Designing a minibinder against an archaeal rubrerythrin domain

A phenylalanine on one of the target's helices, right beside a tyrosine, is the most distinctive residue of this site. The target is an archaeal rubrerythrin diiron-binding domain-containing protein, and the binder is a helical minibinder of 84 residues. Nothing here is measured in a lab: the structures are modelled, and each effect is judged from the predicted interface.

Target sequence: MGYTVKDILQIAITSEAEAQTFYLHLKNKTDQYFLKEQIAGLAEEEGRHKNAIAALMKRKGVSATVSSERMESLELPSLAFDPEKSLSELFELAKGGEDAARRFYASLAEVVEGAEESALLRYLSEMEASHFHLLDAELTAIKHFERFDDFNEMMHAGP

Starting binder: SEIERRYRRYGEEKEEIFRDSELPAEAKAMIEEILAIMREGPSKENMGKVFKAVSRFAFRFPQYKDLYIHLRDLALFLEWALRQ

The predicted pose of the binder on its target:
Amino acid sequence: MGYTVKDILQIAITSEAEAQTFYLHLKNKTDQYFLKEQIAGLAEEEGRHKNAIAALMKRKGVSATVSSERMESLELPSLAFDPEKSLSELFELAKGGEDAARRFYASLAEVVEGAEESALLRYLSEMEASHFHLLDAELTAIKHFERFDDFNEMMHAGP
Amino acid sequence: SEIERRYRRYGEEKEEIFRDSELPAEAKAMIEEILAIMREGPSKENMGKVFKAVSRFAFRFPQYKDLYIHLRDLALFLEWALRQ
Repeated sequence: MGYTVKDILQIAITSEAEAQTFYLHLKNKTDQYFLKEQIAGLAEEEGRHKNAIAALMKRKGVSATVSSERMESLELPSLAFDPEKSLSELFELAKGGEDAARRFYASLAEVVEGAEESALLRYLSEMEASHFHLLDAELTAIKHFERFDDFNEMMHAGP
Repeated sequence: SEIERRYRRYGEEKEEIFRDSELPAEAKAMIEEILAIMREGPSKENMGKVFKAVSRFAFRFPQYKDLYIHLRDLALFLEWALRQ
């Protein structure tokens, strides 16, 4: 079964809303102000993507309501925040989700018939690749500090 | 003070890492912006500026992951210095 344009846009807006919610929870998992600001930035970008998709849906006469009963895609599974996971585990999950979203959007951009839809999907794929790289860099740093637990001590000037 | 001395020494060490990198002109300009803010000293205003500038670098130049990690370290060091 192929996806209709309506189905694709509905999957996309729901996925962006789920990602936004995930990052809003994730930012509260850390007390590091820098990391909070980076995660908040990701949440804000997912919100902007959601709004861009909603605007396209409105122009096409399609309902832009985010639904909890959306069609599931095996290529783009739901992203859910689990407070029991470590920060690095949650970043791994987010990184995997961004890569899945990148691949999903890129694949669909090649096959959708609408020029506006194809352009939006290519844009979203590029943005998710950018998020993947940011998360990958932060995950490297997080695993370093979890393993050695030394960053604050290394900067601390003690007697 | 010791904190001020550590802050300047750390900043100088990181500047050496960036000095010999072969980078596009835009990437060099973004790094210089961050370093200039760091040289002004730790303050809440400068912390906000550095955080935003480091985030912009990450989104603009994802291929320079090693440089991002060094810029991130500068941002975290500024945050640490401000807390002292």

That phenylalanine is the target's Phe34. At the start, the binder surrounds it with Phe51 and Val54 from helix 3 and Arg72, Ala75 and Leu76 from helix 4. Helix 4 also runs along the target's Asp136 to Ala141. Every replacement below is in the binder, and each variant is built on the best design so far and compared with it.

Variant 1. K65Y+A75I is predicted to be harmful. In helix 4, Lys65 forms a salt bridge with the target's Asp136 and lies against Ala137, while Ala75 touches Phe34. Tyrosine gives up the charge, and branched isoleucine may crowd the ring. The variant has no reliable modelled pose, so both explanations are inferences, and it is dropped.

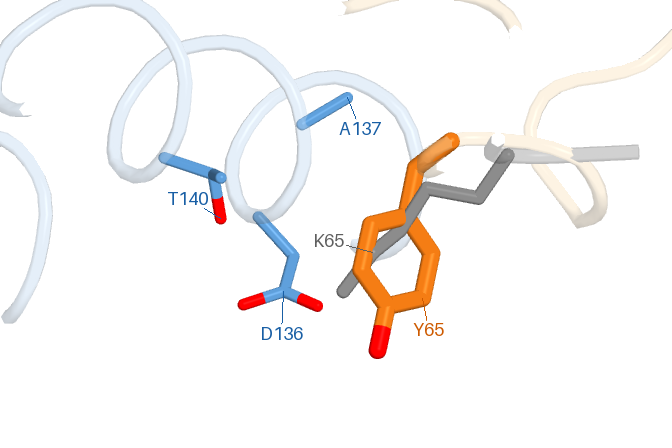
K65Y, with the old side chain in gray, the new one in orange and the target's Asp136, Ala137 and Thr140 in blue. In every panel, a dashed line is a polar contact in that particular model; the text counts only contacts that most of the models share.

Variant 2. With R72E+E79Q, predicted binding is reduced. Arg72 pairs with the target's Glu138, so a glutamate there would put like charges together. Glu79, further along helix 4, hydrogen bonds to the backbone of the target's Tyr33 and Phe34, and neutral glutamine may do that less well. No convincing complex emerges, and the starting design stays.

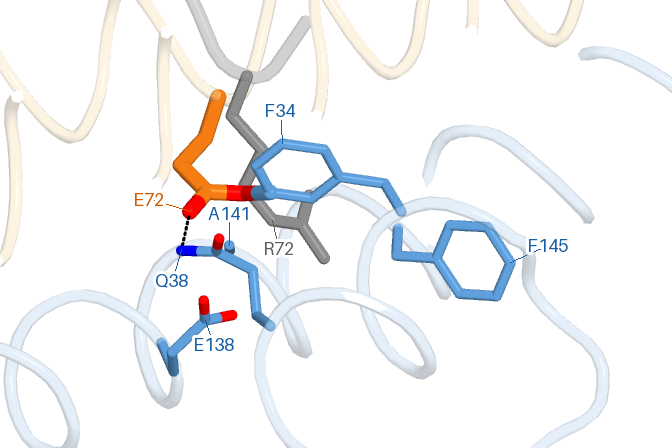
R72E near the target's Phe34, Gln38, Glu138 and Ala141.

Variant 3. M30E+H70N brings a large predicted gain. Neither position 30 in helix 2 nor position 70 in helix 4 holds a steady contact with the target, before or after. Elsewhere, the binder's Ala58 picks up Leu134 and its Leu76 picks up Gln32, while Lys65, Tyr68 and Glu79 each give up part of their contact. This does not explain so large a gain, though an effect on the binder's own fold is possible. Both replacements are carried forward.

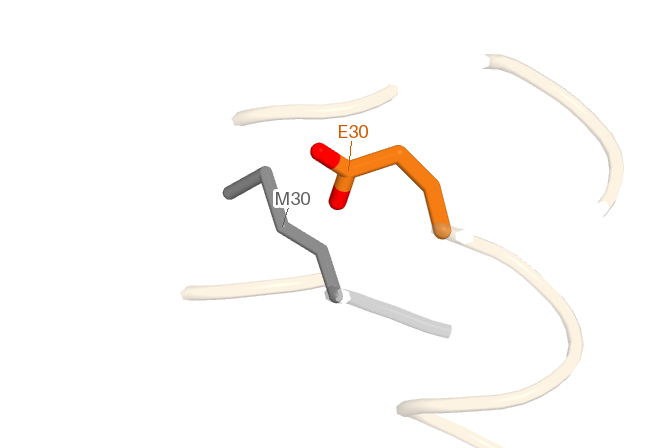
M30E, with no target residue close enough to be drawn.

Variant 4. Y68V+R72S is predicted to be helpful. Both helix 4 side chains shrink. Valine keeps Tyr68's contact with the target's Ala137 but lacks its hydrogen bonds to Gln38 and Glu138. Serine still touches Phe34 and trades Arg72's salt bridge to Glu138 for a hydrogen bond. The binder shifts, and its Phe59 leaves Ser130 to settle against Gly41, Leu42 and Glu45. Less bulk may be what permits this new seating. The pair joins the best design so far.

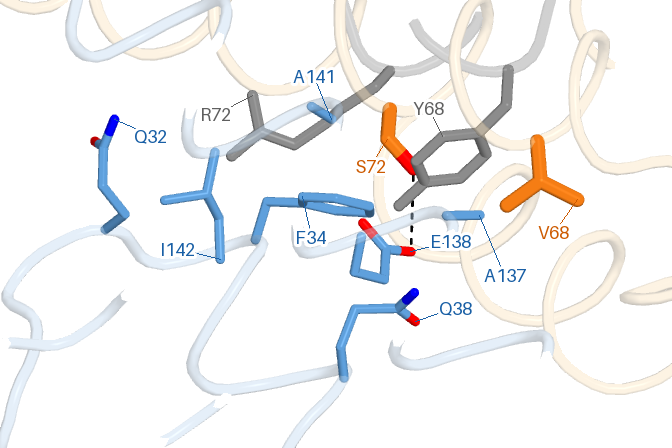
Y68V and R72S, with the target's Phe34, Gln38, Ala137, Glu138 and Ala141.

Variant 5. F51Y+F59Y gives a large predicted loss. Each helix 3 ring gains only a hydroxyl, yet the pose moves. Tyr51 leaves the target's Tyr33, packs on Phe34, Glu37 and Gln38, and hydrogen bonds to the Glu37 backbone. Tyr59 makes no lasting contact, where Phe59 sat among Gly41, Leu42, Glu45 and Leu134. That leucine-lined patch may have no room or partner for a hydroxyl. Both phenylalanines stay.

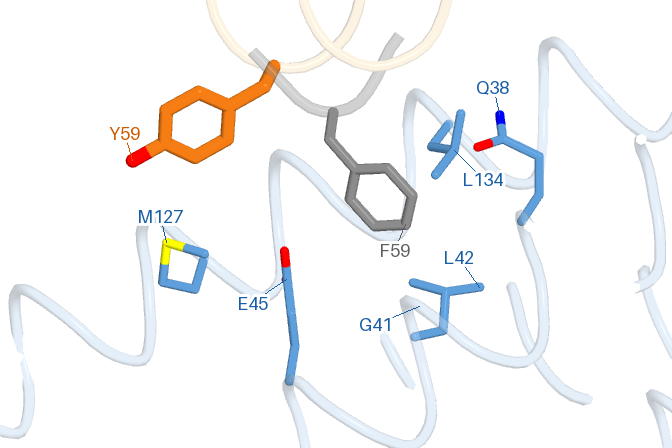
F59Y beside the target's Gly41, Leu42, Glu45 and Leu134.

Variant 6. G48E+S72R is predicted to be very harmful. Position 48 in helix 3 makes no steady target contact as either residue. Arg72 regains its salt bridge to Glu138, but the binder shifts, Phe59 loses the target's Leu42, and Val68 loses Ala137. A restored salt bridge does not guarantee a better design, perhaps because the long side chain disturbs neighbouring packing. Glu48 may contribute too, and neither replacement is kept.

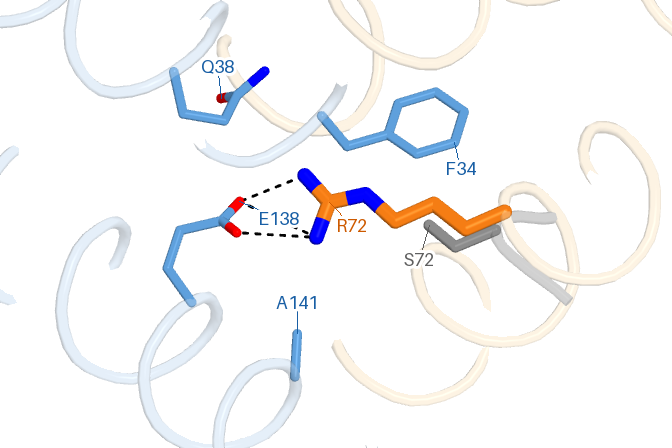
S72R with the old binder laid onto the new pose, near the target's Phe34, Gln38, Glu138 and Ala141.

Variant 7. For F51M+K65M, predicted binding is sharply reduced. Flexible methionine replaces both the flat ring that rests on the target's Tyr33 and Phe34 and the charge that pairs with Asp136. Either could matter, but the model cannot place this variant with confidence, and it is set aside.

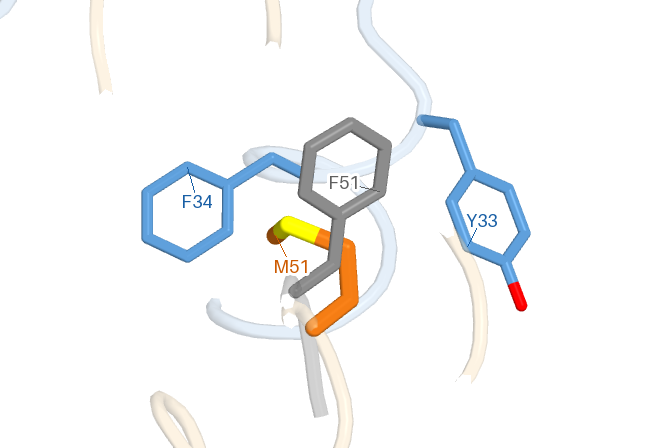
F51M laid onto the earlier design's pose, beside the target's Tyr33 and Phe34.

Variant 8. A large predicted loss follows R6P+A75M. Arg6 only grazes the target's Phe148, but proline is liable to disrupt helix 1. Methionine at 75 puts a longer side chain where alanine already reaches Phe34. No dependable pose is found to distinguish these explanations, and the best design so far stands.

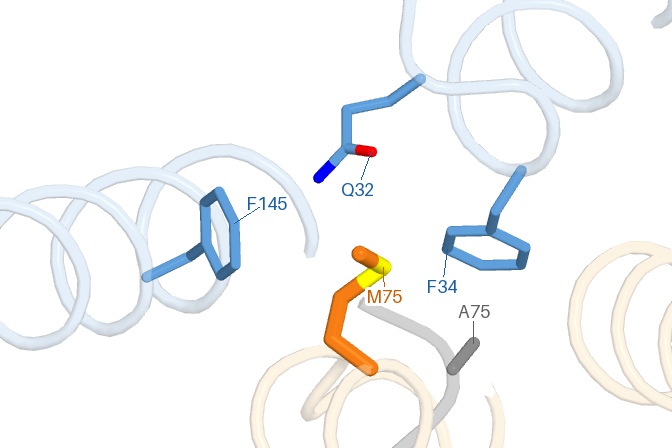
A75M laid onto the earlier design's pose, near the target's Gln32, Phe34 and Phe145.

Variant 9. A75F+W80V is predicted to be strongly harmful, and leaves no well-defined complex. Phenylalanine adds still more bulk next to the target's Phe34. Near the end of helix 4, valine is probably too short to cover Phe145, Phe148 and Asn152 as Trp80 does. The pair is discarded. Every enlargement of Ala75 so far accompanies a predicted loss, though always alongside another replacement.

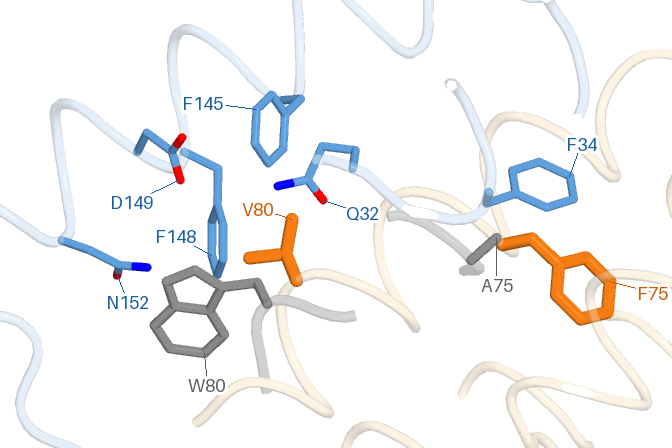
A75F and W80V, with the target's Phe34, Phe145, Phe148 and Asn152.

Variant 10. With D73N+E79S, predicted binding is greatly reduced. Both replacements remove a negative charge from helix 4. Asp73 hydrogen bonds to the target's His144, whereas Asn73 just rests on Ala141. Ser79 hydrogen bonds to Gln32 and touches Phe34, but gives up Glu79's bonds to the Tyr33 and Phe34 backbone. A carboxylate on a long side chain seems better suited to reaching those backbone groups. Both acids are retained.

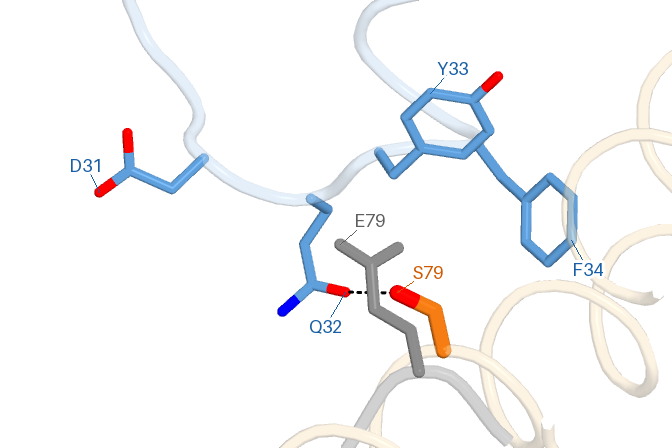
E79S beside the target's Asp31, Gln32, Tyr33 and Phe34.

Variant 11. R6F+S55I produces a large predicted loss. Ser55 in helix 3 hydrogen bonds to the target's Gln38, which isoleucine's larger, nonpolar side chain cannot do. Phe6 replaces a charged residue at the very edge of the interface. With no trustworthy pose, the cause stays uncertain, and the variant is not kept.

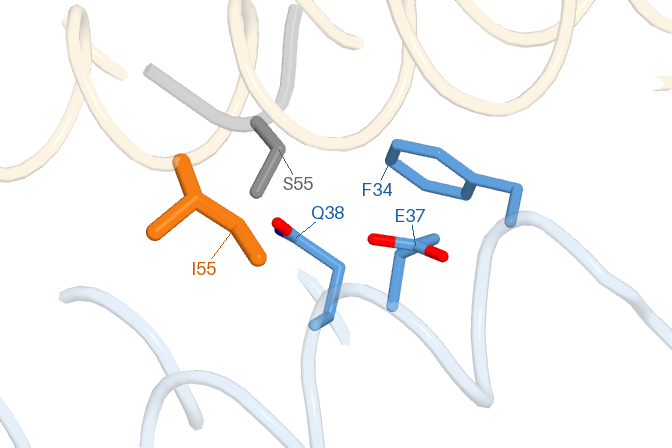
S55I laid onto the earlier design's pose, near the target's Phe34, Glu37 and Gln38.

Variant 12. S72L+W80L is predicted to be very harmful. Leu72 packs on the target's Phe34, Ala137 and Glu138, but loses serine's hydrogen bond and sets a greasy group against an acid. Leu80 keeps only Phe148 from the tryptophan's patch, and the pose shifts. The wider contact at 72 does not rescue the pair, so Ser72 and Trp80 stay.

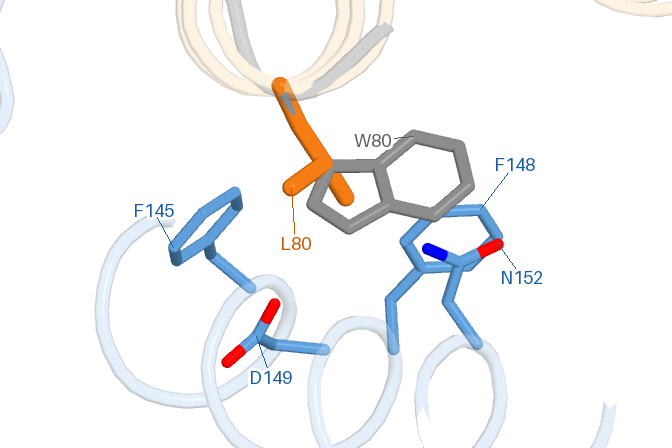
W80L beside the target's Phe145, Phe148, Asp149 and Asn152.

Variant 13. For F59Y+R83L, predicted binding falls steeply, and the binder's placement becomes uncertain. Leucine cannot supply the hydrogen bond from Arg83, at the tip of helix 4, to the backbone of the target's Asp31. Tyr59 now appears in a large predicted loss with a different partner, which strengthens the suspicion that the Leu42 and Leu134 patch disfavors its hydroxyl. Neither is carried forward.

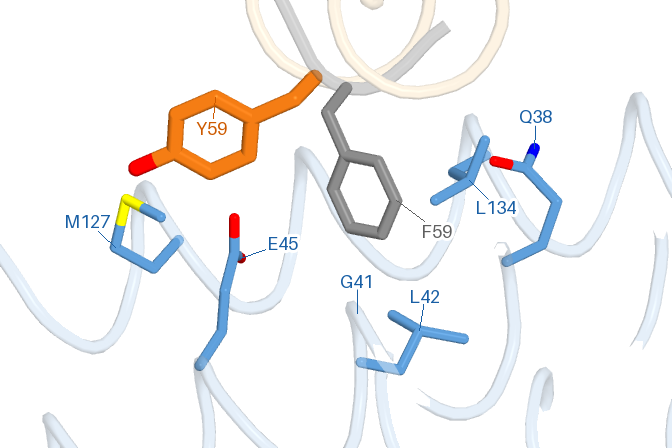
F59Y laid onto the earlier design's pose, near the target's Gly41, Leu42, Glu45 and Leu134.

Variant 14. E30L+S72R is a large predicted loss. Leucine makes position 30 hydrophobic again, away from the target, and arginine replaces the small serine between the target's Phe34 and Glu138. The result agrees with variant 6, but no reliable pose is available, and losing Glu30 could also be responsible. The best design so far is unchanged.

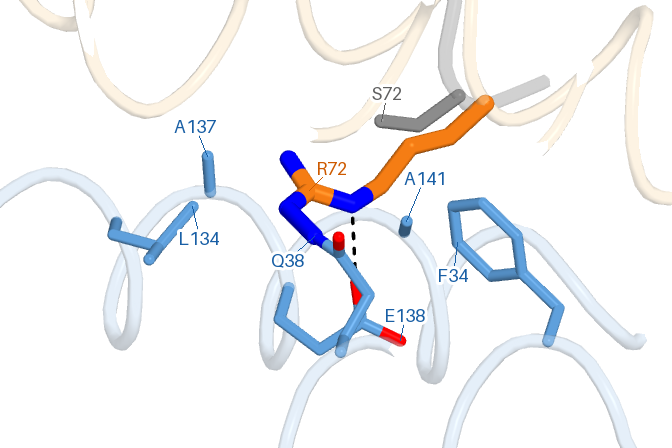
S72R near the target's Phe34, Gln38, Glu138 and Ala141.

Variant 15. K52F+W80N is predicted to be strongly harmful. Lys52 in helix 3 merely brushes the target's Tyr33, so a ring there may have little to pack against. Small, polar asparagine is a poor match for Phe145 and Phe148, which Trp80 covers. The model finds no convincing binding mode, and the variant is dropped.

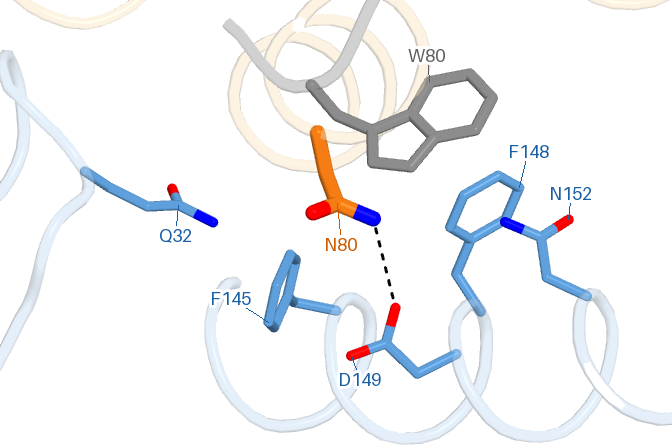
W80N beside the target's Phe145, Phe148, Asp149 and Asn152.

Variant 16. With K14L+V68Y, predicted binding is improved. Position 14 in helix 1 has no steady target contact either way. Val68 touches only the target's Ala137, while the restored tyrosine spans Phe34, Leu134, Ala137 and Glu138 and hydrogen bonds to Glu138. The binder's Ser55 also gains a hydrogen bond to Glu37. Tyrosine may fit better beside Ser72 than beside the original arginine, which would suggest that serine drove the gain in variant 4. Leu14 could still contribute indirectly, and both replacements are kept.

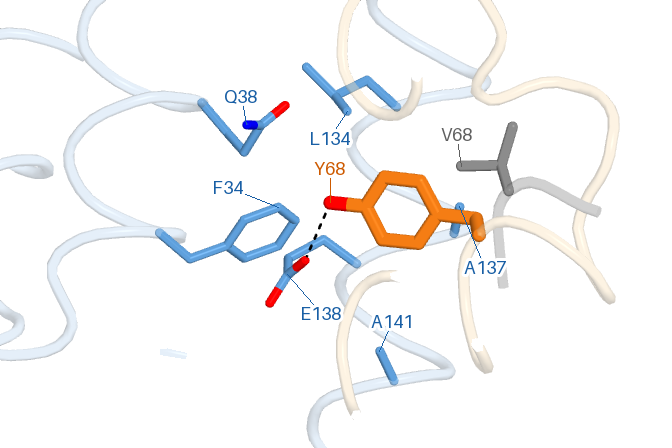
V68Y among the target's Phe34, Gln38, Leu134, Ala137, Glu138 and Ala141.

Variant 16 is the best design overall. It differs from the start by K14L+M30E+H70N+R72S, its modelled interface is confident, and its predicted binding is much improved.

Final binder: SEIERRYRRYGEELEEIFRDSELPAEAKAEIEEILAIMREGPSKENMGKVFKAVSRFAFRFPQYKDLYINLSDLALFLEWALRQ

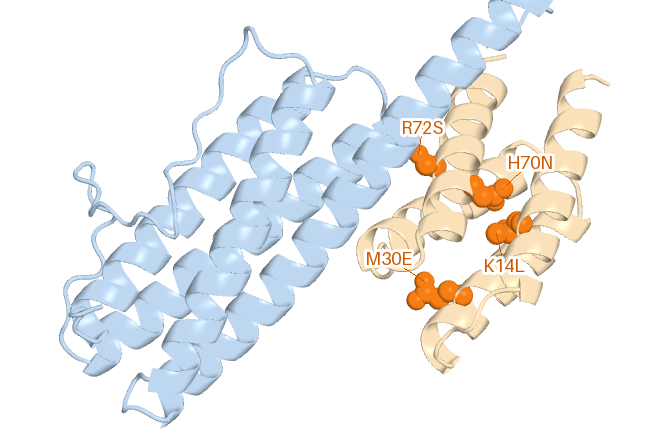
The final complex, with the target in pale blue, the binder in pale orange and the side chains that differ from the start as orange spheres.

Since every variant pairs its replacements, preferences at single positions remain inferences. The predictions favor enclosing the target's Phe34 with aromatic rings at binder positions 51 and 68 and small side chains at 55, 58, 72 and 75. They also favor a plain phenylalanine at 59 against Leu42 and Leu134, and leucine at 76 against Gln32 and Phe145. The favored polar anchors are Ser55 for Glu37 and Gln38, Lys65 for Asp136, the Tyr68 hydroxyl for Glu138, and Glu79 for the Tyr33 and Phe34 backbone. Glu30, Asn70, Asp73 and Trp80 look worth keeping, although they are not among the final design's steady contacts.

The predictions argue against a hydroxyl at 59, extra bulk at 75, a long or greasy side chain at 72, a smaller residue at 80, and removing the charges at 65 and 79.